# Shaping a nanobody against a YozE SAM-like protein

Our starting design is a nanobody that cannot be placed with confidence on its target, a YozE SAM-like domain-containing protein from Amnibacterium.

Target: MATLTFPEWLSEQQDRGDEVAAFAKEVAHLTDFPESGGKAIYDGYFETALPALRTVFERAWEEFAAHPEPSAS

Starting nanobody: QVQLVESGGGLVQAGDSLTLSCAASGRTISNHAMGWFRQHPGKEREFVASISPTGAYTYYADSVKGRFTISRDDVKNMVYLQMNSLKPEDTAVYYCAAQKGGVGTTQAELYDYWGQGTQVTVSS

Predicted structure:
């Protein structure tokens, strides 16, 4: 079984009916979203984002990190 | 390439409402975060409102929160700013802006496309 990247894991969350699902739908519209990487790559991506988006990103990352192993290499 | 054209500005009295429209052409804005900025005479542009690509996330400057509402219609390729309870302090040129590849920001320098602006004047 392959380890999911953060965007791959997010793409599976769109039907949840919560704020993580709304966030996953936003990410699906982002053509320059990093395809893989550790949290630091995504921290940089959201550095200038709206506060509500940054808060939801942190929650989504926590859920991602708790279930599938992050893609390290 | 996206072209943005604002409309709906004008002269109104304090307490009035006004709706600004931003028509986009060249490309759909469905992949763009959209923002409204304004520029008071002799000042730098300041952030007014932003809306994410899906429309699920909006953010407002404290000075307009509760009075202004940003919205989008991706089918018509339009962005709107509903301005209620207008004050003389709202007098400015209002600009529509689009951010490619982002989710919205208060930093004007991070928006890629800009309109020419529409004047809003609120008399007391």

All structures and outcomes here are computed, and none has been confirmed by experiment. Numbering runs sequentially along each chain, not by an antibody scheme. Changes are always in the binder, and each variant is compared with the baseline, the best design so far.

## 1. S30D+S52D+T105Y

What happens with one change in each CDR, S30D+S52D+T105Y? Predicted affinity falls. Neither design has a reliable pose, so contacts cannot tell us whether the new charges or the bulky tyrosine are responsible. The start remains our baseline.

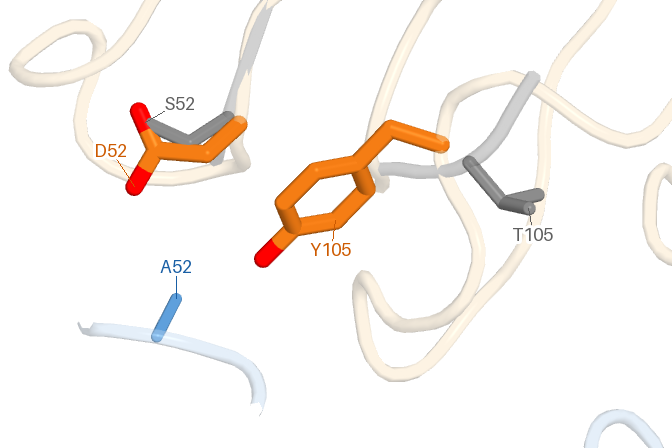
T105Y and S52D near target A52, with the old binder laid onto the new pose, old side chains gray, new ones orange and target residues blue. These views use one predicted model apiece and draw its polar contacts as dashes; the discussion ignores those that don't recur across predictions.

## 2. Y59F

Does removing a hydroxyl in CDR2, Y59F, matter? Predicted affinity holds about level. The binder's placement stays uncertain, leaving no contacts to interpret, and we keep the tyrosine.

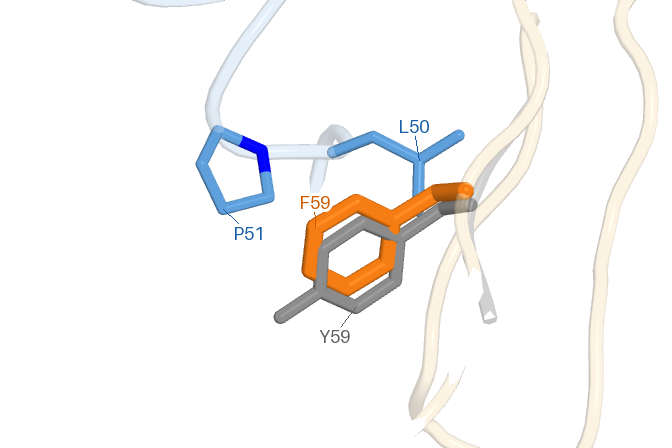
Y59F with target L50 and P51.

## 3. G101Y

What if a CDR3 glycine becomes aromatic, G101Y? Predicted affinity rises sharply. A credible pose appears, with binder Y101 resting against D32 in a target loop. The ring offers packing surface, and replacing flexible glycine may also steady CDR3. This becomes the baseline.

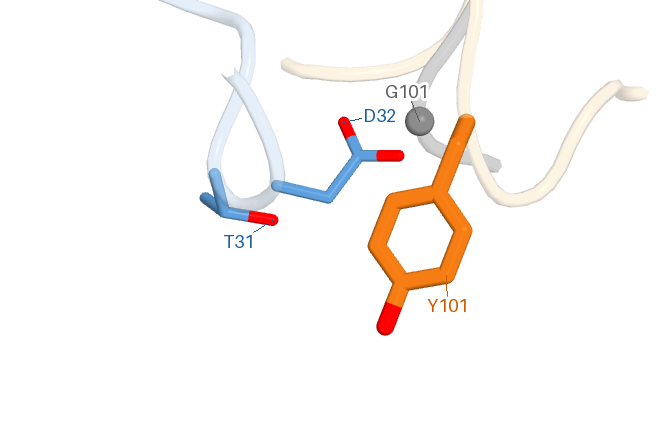
G101Y with target T31 and D32.

## 4. N31T+G104W

How about N31T+G104W, in CDR1 and CDR3? The pair is predicted to weaken binding greatly. In the baseline, binder N31 hydrogen-bonds to target H29, and binder G104 makes a backbone-to-backbone hydrogen bond with target L50. The variant has no dependable pose. Such a close approach may leave no room for tryptophan, though N31T could contribute.

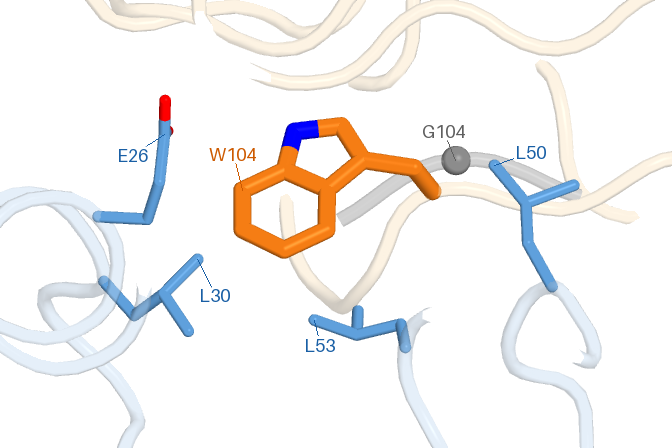
G104W with target E26, L30, L50 and L53.

## 5. Q107E+L110Q

Where does Q107E+L110Q, farther along CDR3, take us? Predicted affinity falls. Binder L110 lies against target T48, which glutamine only grazes, and binder Q107's faint contact with T48 fades with glutamate. Losing leucine's nonpolar packing is a plausible cost.

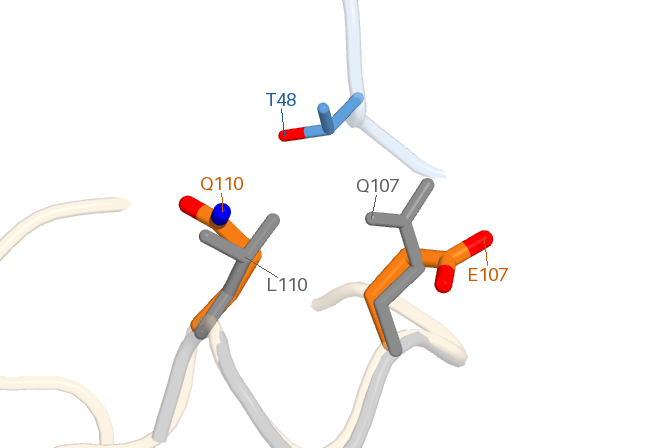
L110Q and Q107E with target T48.

## 6. Y57R+Y59D

What follows when two CDR2 tyrosines become charged residues, Y57R+Y59D? Predicted affinity falls steeply, and the pose becomes uncertain. Binder Y57 normally covers target E26, A52, L53 and V56, while binder Y59 meets target L50 and P51. Arginine may suit the first, largely hydrophobic patch poorly, but this variant cannot separate the two changes.

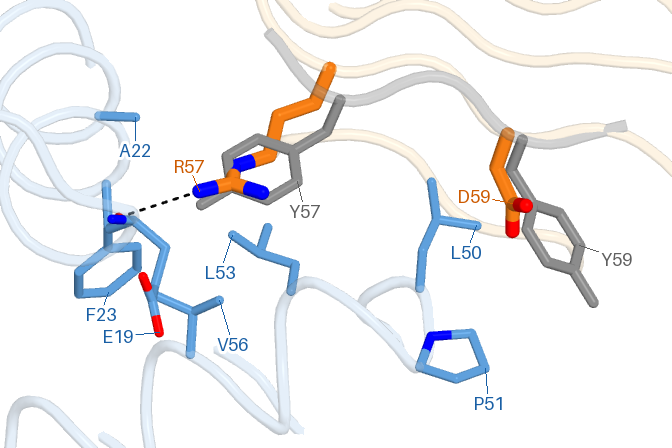
Y57R and Y59D with target residues including F23, L50, P51, L53 and V56.

## 7. S30P+Y101R

What would you expect from S30P+Y101R, in CDR1 and CDR3? It is predicted to weaken binding. Binder R101 keeps the contact with target D32 and adds a salt bridge, and binder S50 reaches target L50. But target H29 loses hydrogen bonds from binder positions 30 and 31, along with packing from binder P53. Proline may distort CDR1 at a cost the salt bridge cannot repay.

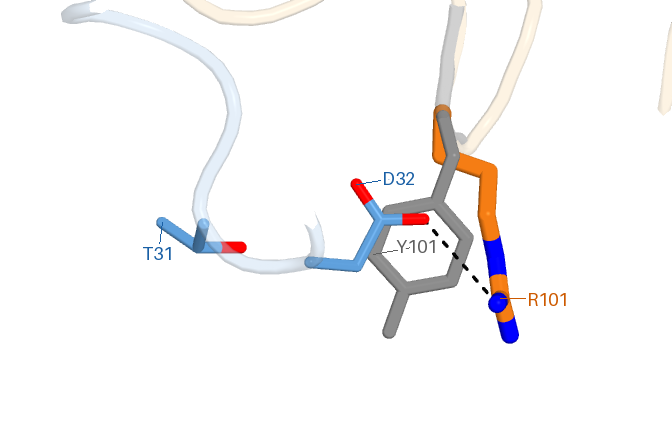
Y101R with target T31 and D32.

## 8. S52N+T54A+Y57D

How does CDR2 respond to S52N+T54A+Y57D? Predicted affinity falls a long way, and no trustworthy pose remains. All three original residues meet target E26, with S52 and T54 hydrogen-bonding to it. Alanine removes a hydroxyl, asparagine alters the reach, and aspartate puts negative charge beside a glutamate. Any of these could hurt.

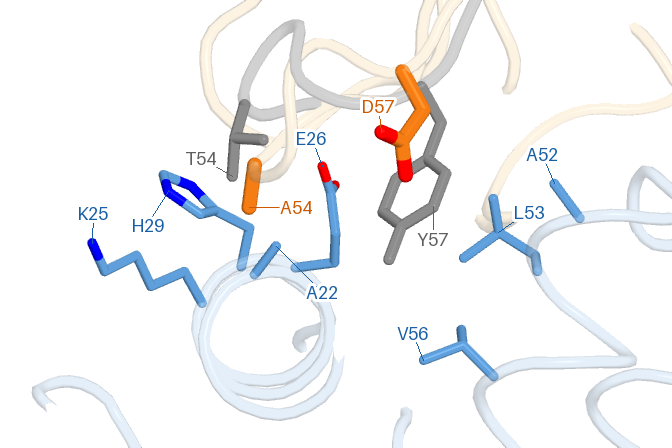
Y57D and T54A, laid onto the earlier design's pose, with target residues including K25, E26, L53 and V56.

## 9. A33F+Y57F

What do two phenylalanines, A33F+Y57F, do in CDR1 and CDR2? They are predicted to strengthen binding. Binder A33 has no lasting contact, whereas F33 reaches target L30 and L53. Binder F57 keeps target E26, L53 and V56, trading A52 for A22 and F23. Binder S52 also settles against target E26, although binder V103 lets go of target L53. Fuller hydrophobic coverage probably helps, and both changes join the baseline.

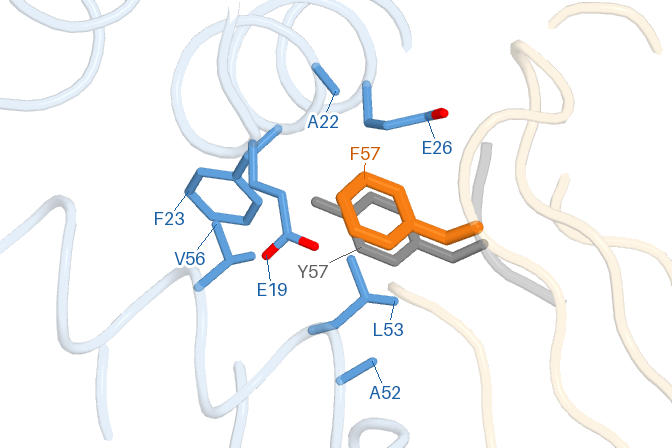
Y57F with target residues including A22, F23, E26, L53 and V56.

## 10. Y101K+V103W

And Y101K+V103W, both in CDR3? Predicted affinity falls sharply. Binder K101 still meets target D32. Binder W103 keeps valine's contacts with target L30, Y45, F46 and A49, and adds F23, E26, V27 and L53. Meanwhile, CDR1 loses contacts with target H29, and binder T54 leaves target K25. The large ring may wedge the other loops away, though losing the tyrosine could matter too.

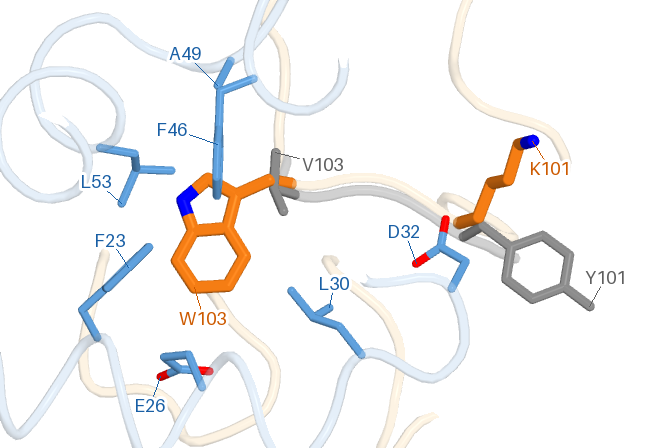
V103W and Y101K with target residues including F23, L30, D32 and F46.

## 11. G102D+G104N

What comes of giving two CDR3 glycines polar side chains, G102D+G104N? This is predicted to weaken binding severely, and the binder can no longer be placed reliably. In the baseline, binder G102 skims target L30, D32 and Y45, while binder G104 bonds to the backbone of target L50. Aspartate may repel D32, and either side chain could crowd the loop.

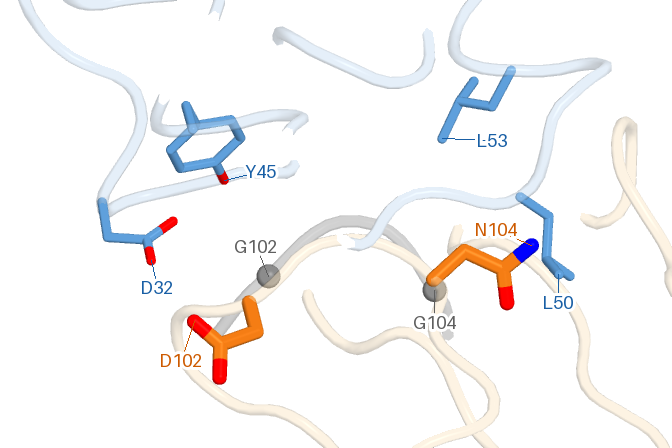
G104N and G102D with target D32, Y45, L50 and L53.

## 12. F33Y+V103I+T105S

How does F33Y+V103I+T105S fare, across CDR1 and CDR3? Predicted affinity falls. Binder I103 adds target L53, but binder Y33 loses target L30 and only brushes L53, perhaps because its hydroxyl sits poorly among leucines. The hydrogen bonds from binder T105 and G104 to the backbone of target T48 and L50 also disappear, so there are several suspects.

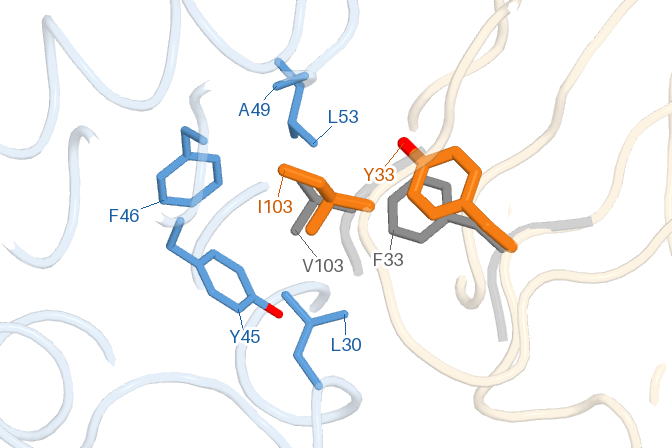
V103I and F33Y with target L30, Y45, F46, A49 and L53.

## 13. S52N+G102Q

What about amides in CDR2 and CDR3, S52N+G102Q? Predicted affinity falls steeply, along with confidence in the pose. The baseline has binder S52 hydrogen-bonded to target E26, and binder G102 just within reach of target L30, D32 and Y45. Either spot may be too tight for a longer side chain.

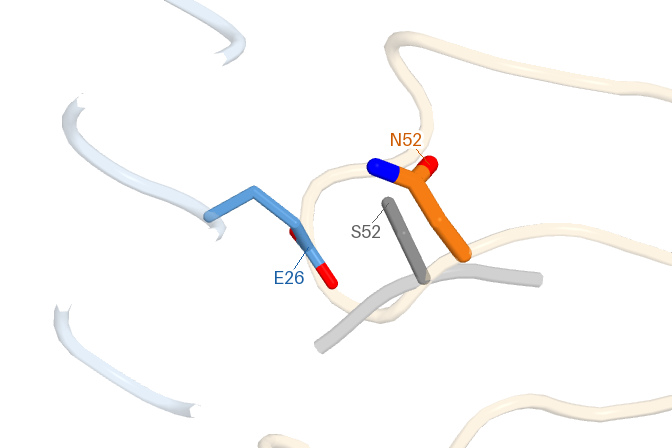
S52N with target E26.

## 14. S30K+N31D+Y59D

What happens when CDR1 and CDR2 gain charges through S30K+N31D+Y59D? Predicted affinity rises. Binder K30 and D31 preserve the hydrogen bonds to target H29, and binder D59 keeps target L50 while releasing P51. Elsewhere, binder F47, V103 and T105 gain packing against target L50, L53 and T48, respectively. No salt bridge appears, so the benefit may come from closer overall seating. All three changes enter the baseline.

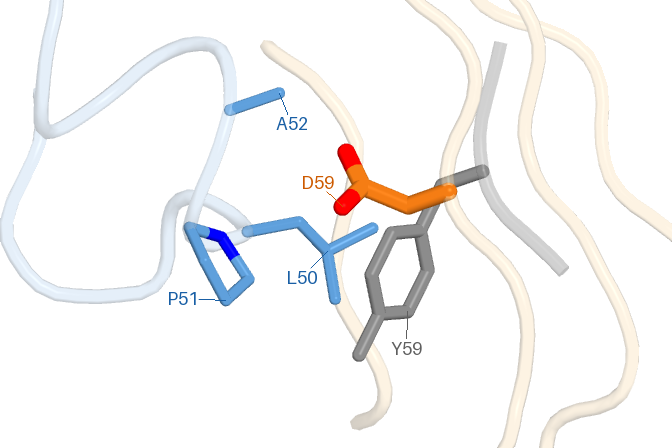
Y59D with target L50, P51 and A52.

## 15. T54N+V103I

Which way does T54N+V103I, in CDR2 and CDR3, go? It is predicted to weaken binding. Binder N54 gives up target K25 and the side-chain hydrogen bond to E26, bonding to H29 instead, while binder I103 loses target L30. Binder G55 and A56 gain backbone hydrogen bonds to target E26, but these apparently do not compensate.

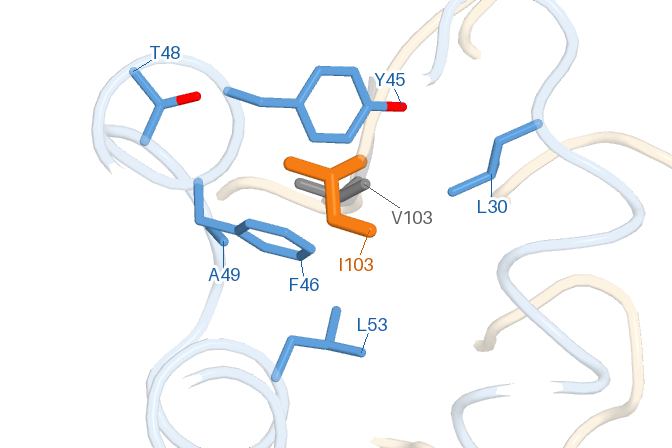
V103I with target L30, Y45, F46, T48, A49 and L53.

## 16. A56L+F57E

What of the CDR2 neighbours A56L+F57E? Predicted affinity falls sharply. Binder L56, like alanine, only skirts target A22 and E26. Binder F57 spans target A22, F23, E26, A52, L53 and V56, whereas E57 scarcely reaches E26. Uncovering that patch and bringing like charges together probably explain the loss.

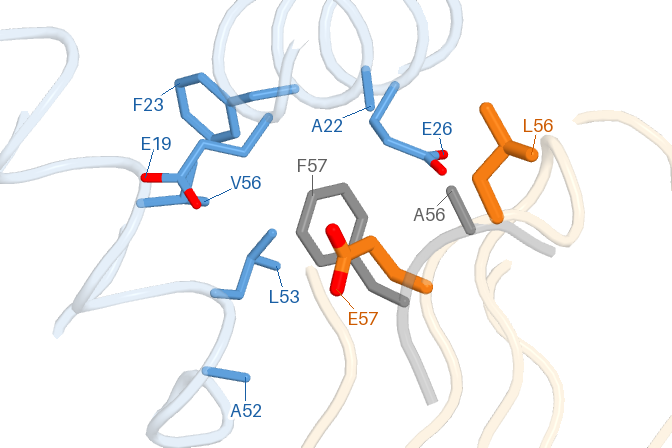
F57E and A56L with target residues including A22, F23, E26, L53 and V56.

## What the target wants

The best design is variant 14, carrying S30K+N31D+A33F+Y57F+Y59D+G101Y. Its predicted affinity is far above the start's, and its modelled interface is moderately confident.

Final nanobody: QVQLVESGGGLVQAGDSLTLSCAASGRTIKDHFMGWFRQHPGKEREFVASISPTGAFTDYADSVKGRFTISRDDVKNMVYLQMNSLKPEDTAVYYCAAQKYGVGTTQAELYDYWGQGTQVTVSS

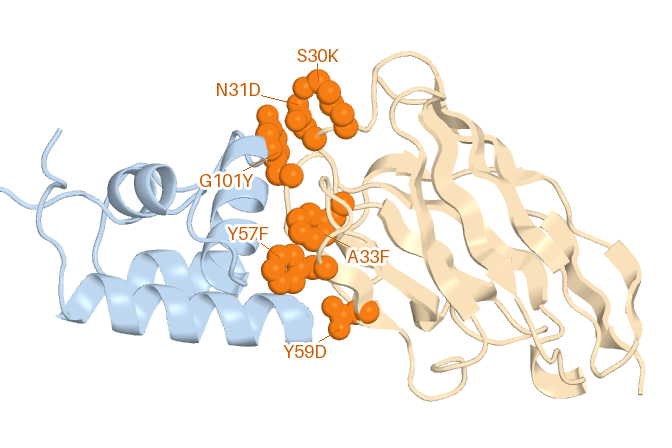
The final complex, with the target pale blue, the binder pale orange and side chains that differ from the start as orange spheres.

The predictions favor a hydrophobic core, with binder F33, F57 and V103 gathered around target L53 and nearby nonpolar residues. They also favor binder Y101 against target D32, the only gain traced to a single change. The other preferences are inferred from combinations.

Around that core, they favor keeping the hydrogen bonds: the small hydroxyl side chains of binder S52 and T54 to target E26, binder D31 and the K30 backbone to target H29, and binder T105 to the backbone of target T48. Binder L110 and framework F47 add nonpolar packing against target T48 and L50, while binder position 59 can accept aspartate.

In the binder, the predictions argue against charge at 57, basic residues at 101, proline at 30, anything larger than valine at 103, and replacing the glycines at 102 and 104. They favor new contacts that leave the existing hold on target E26, H29 and L30 intact.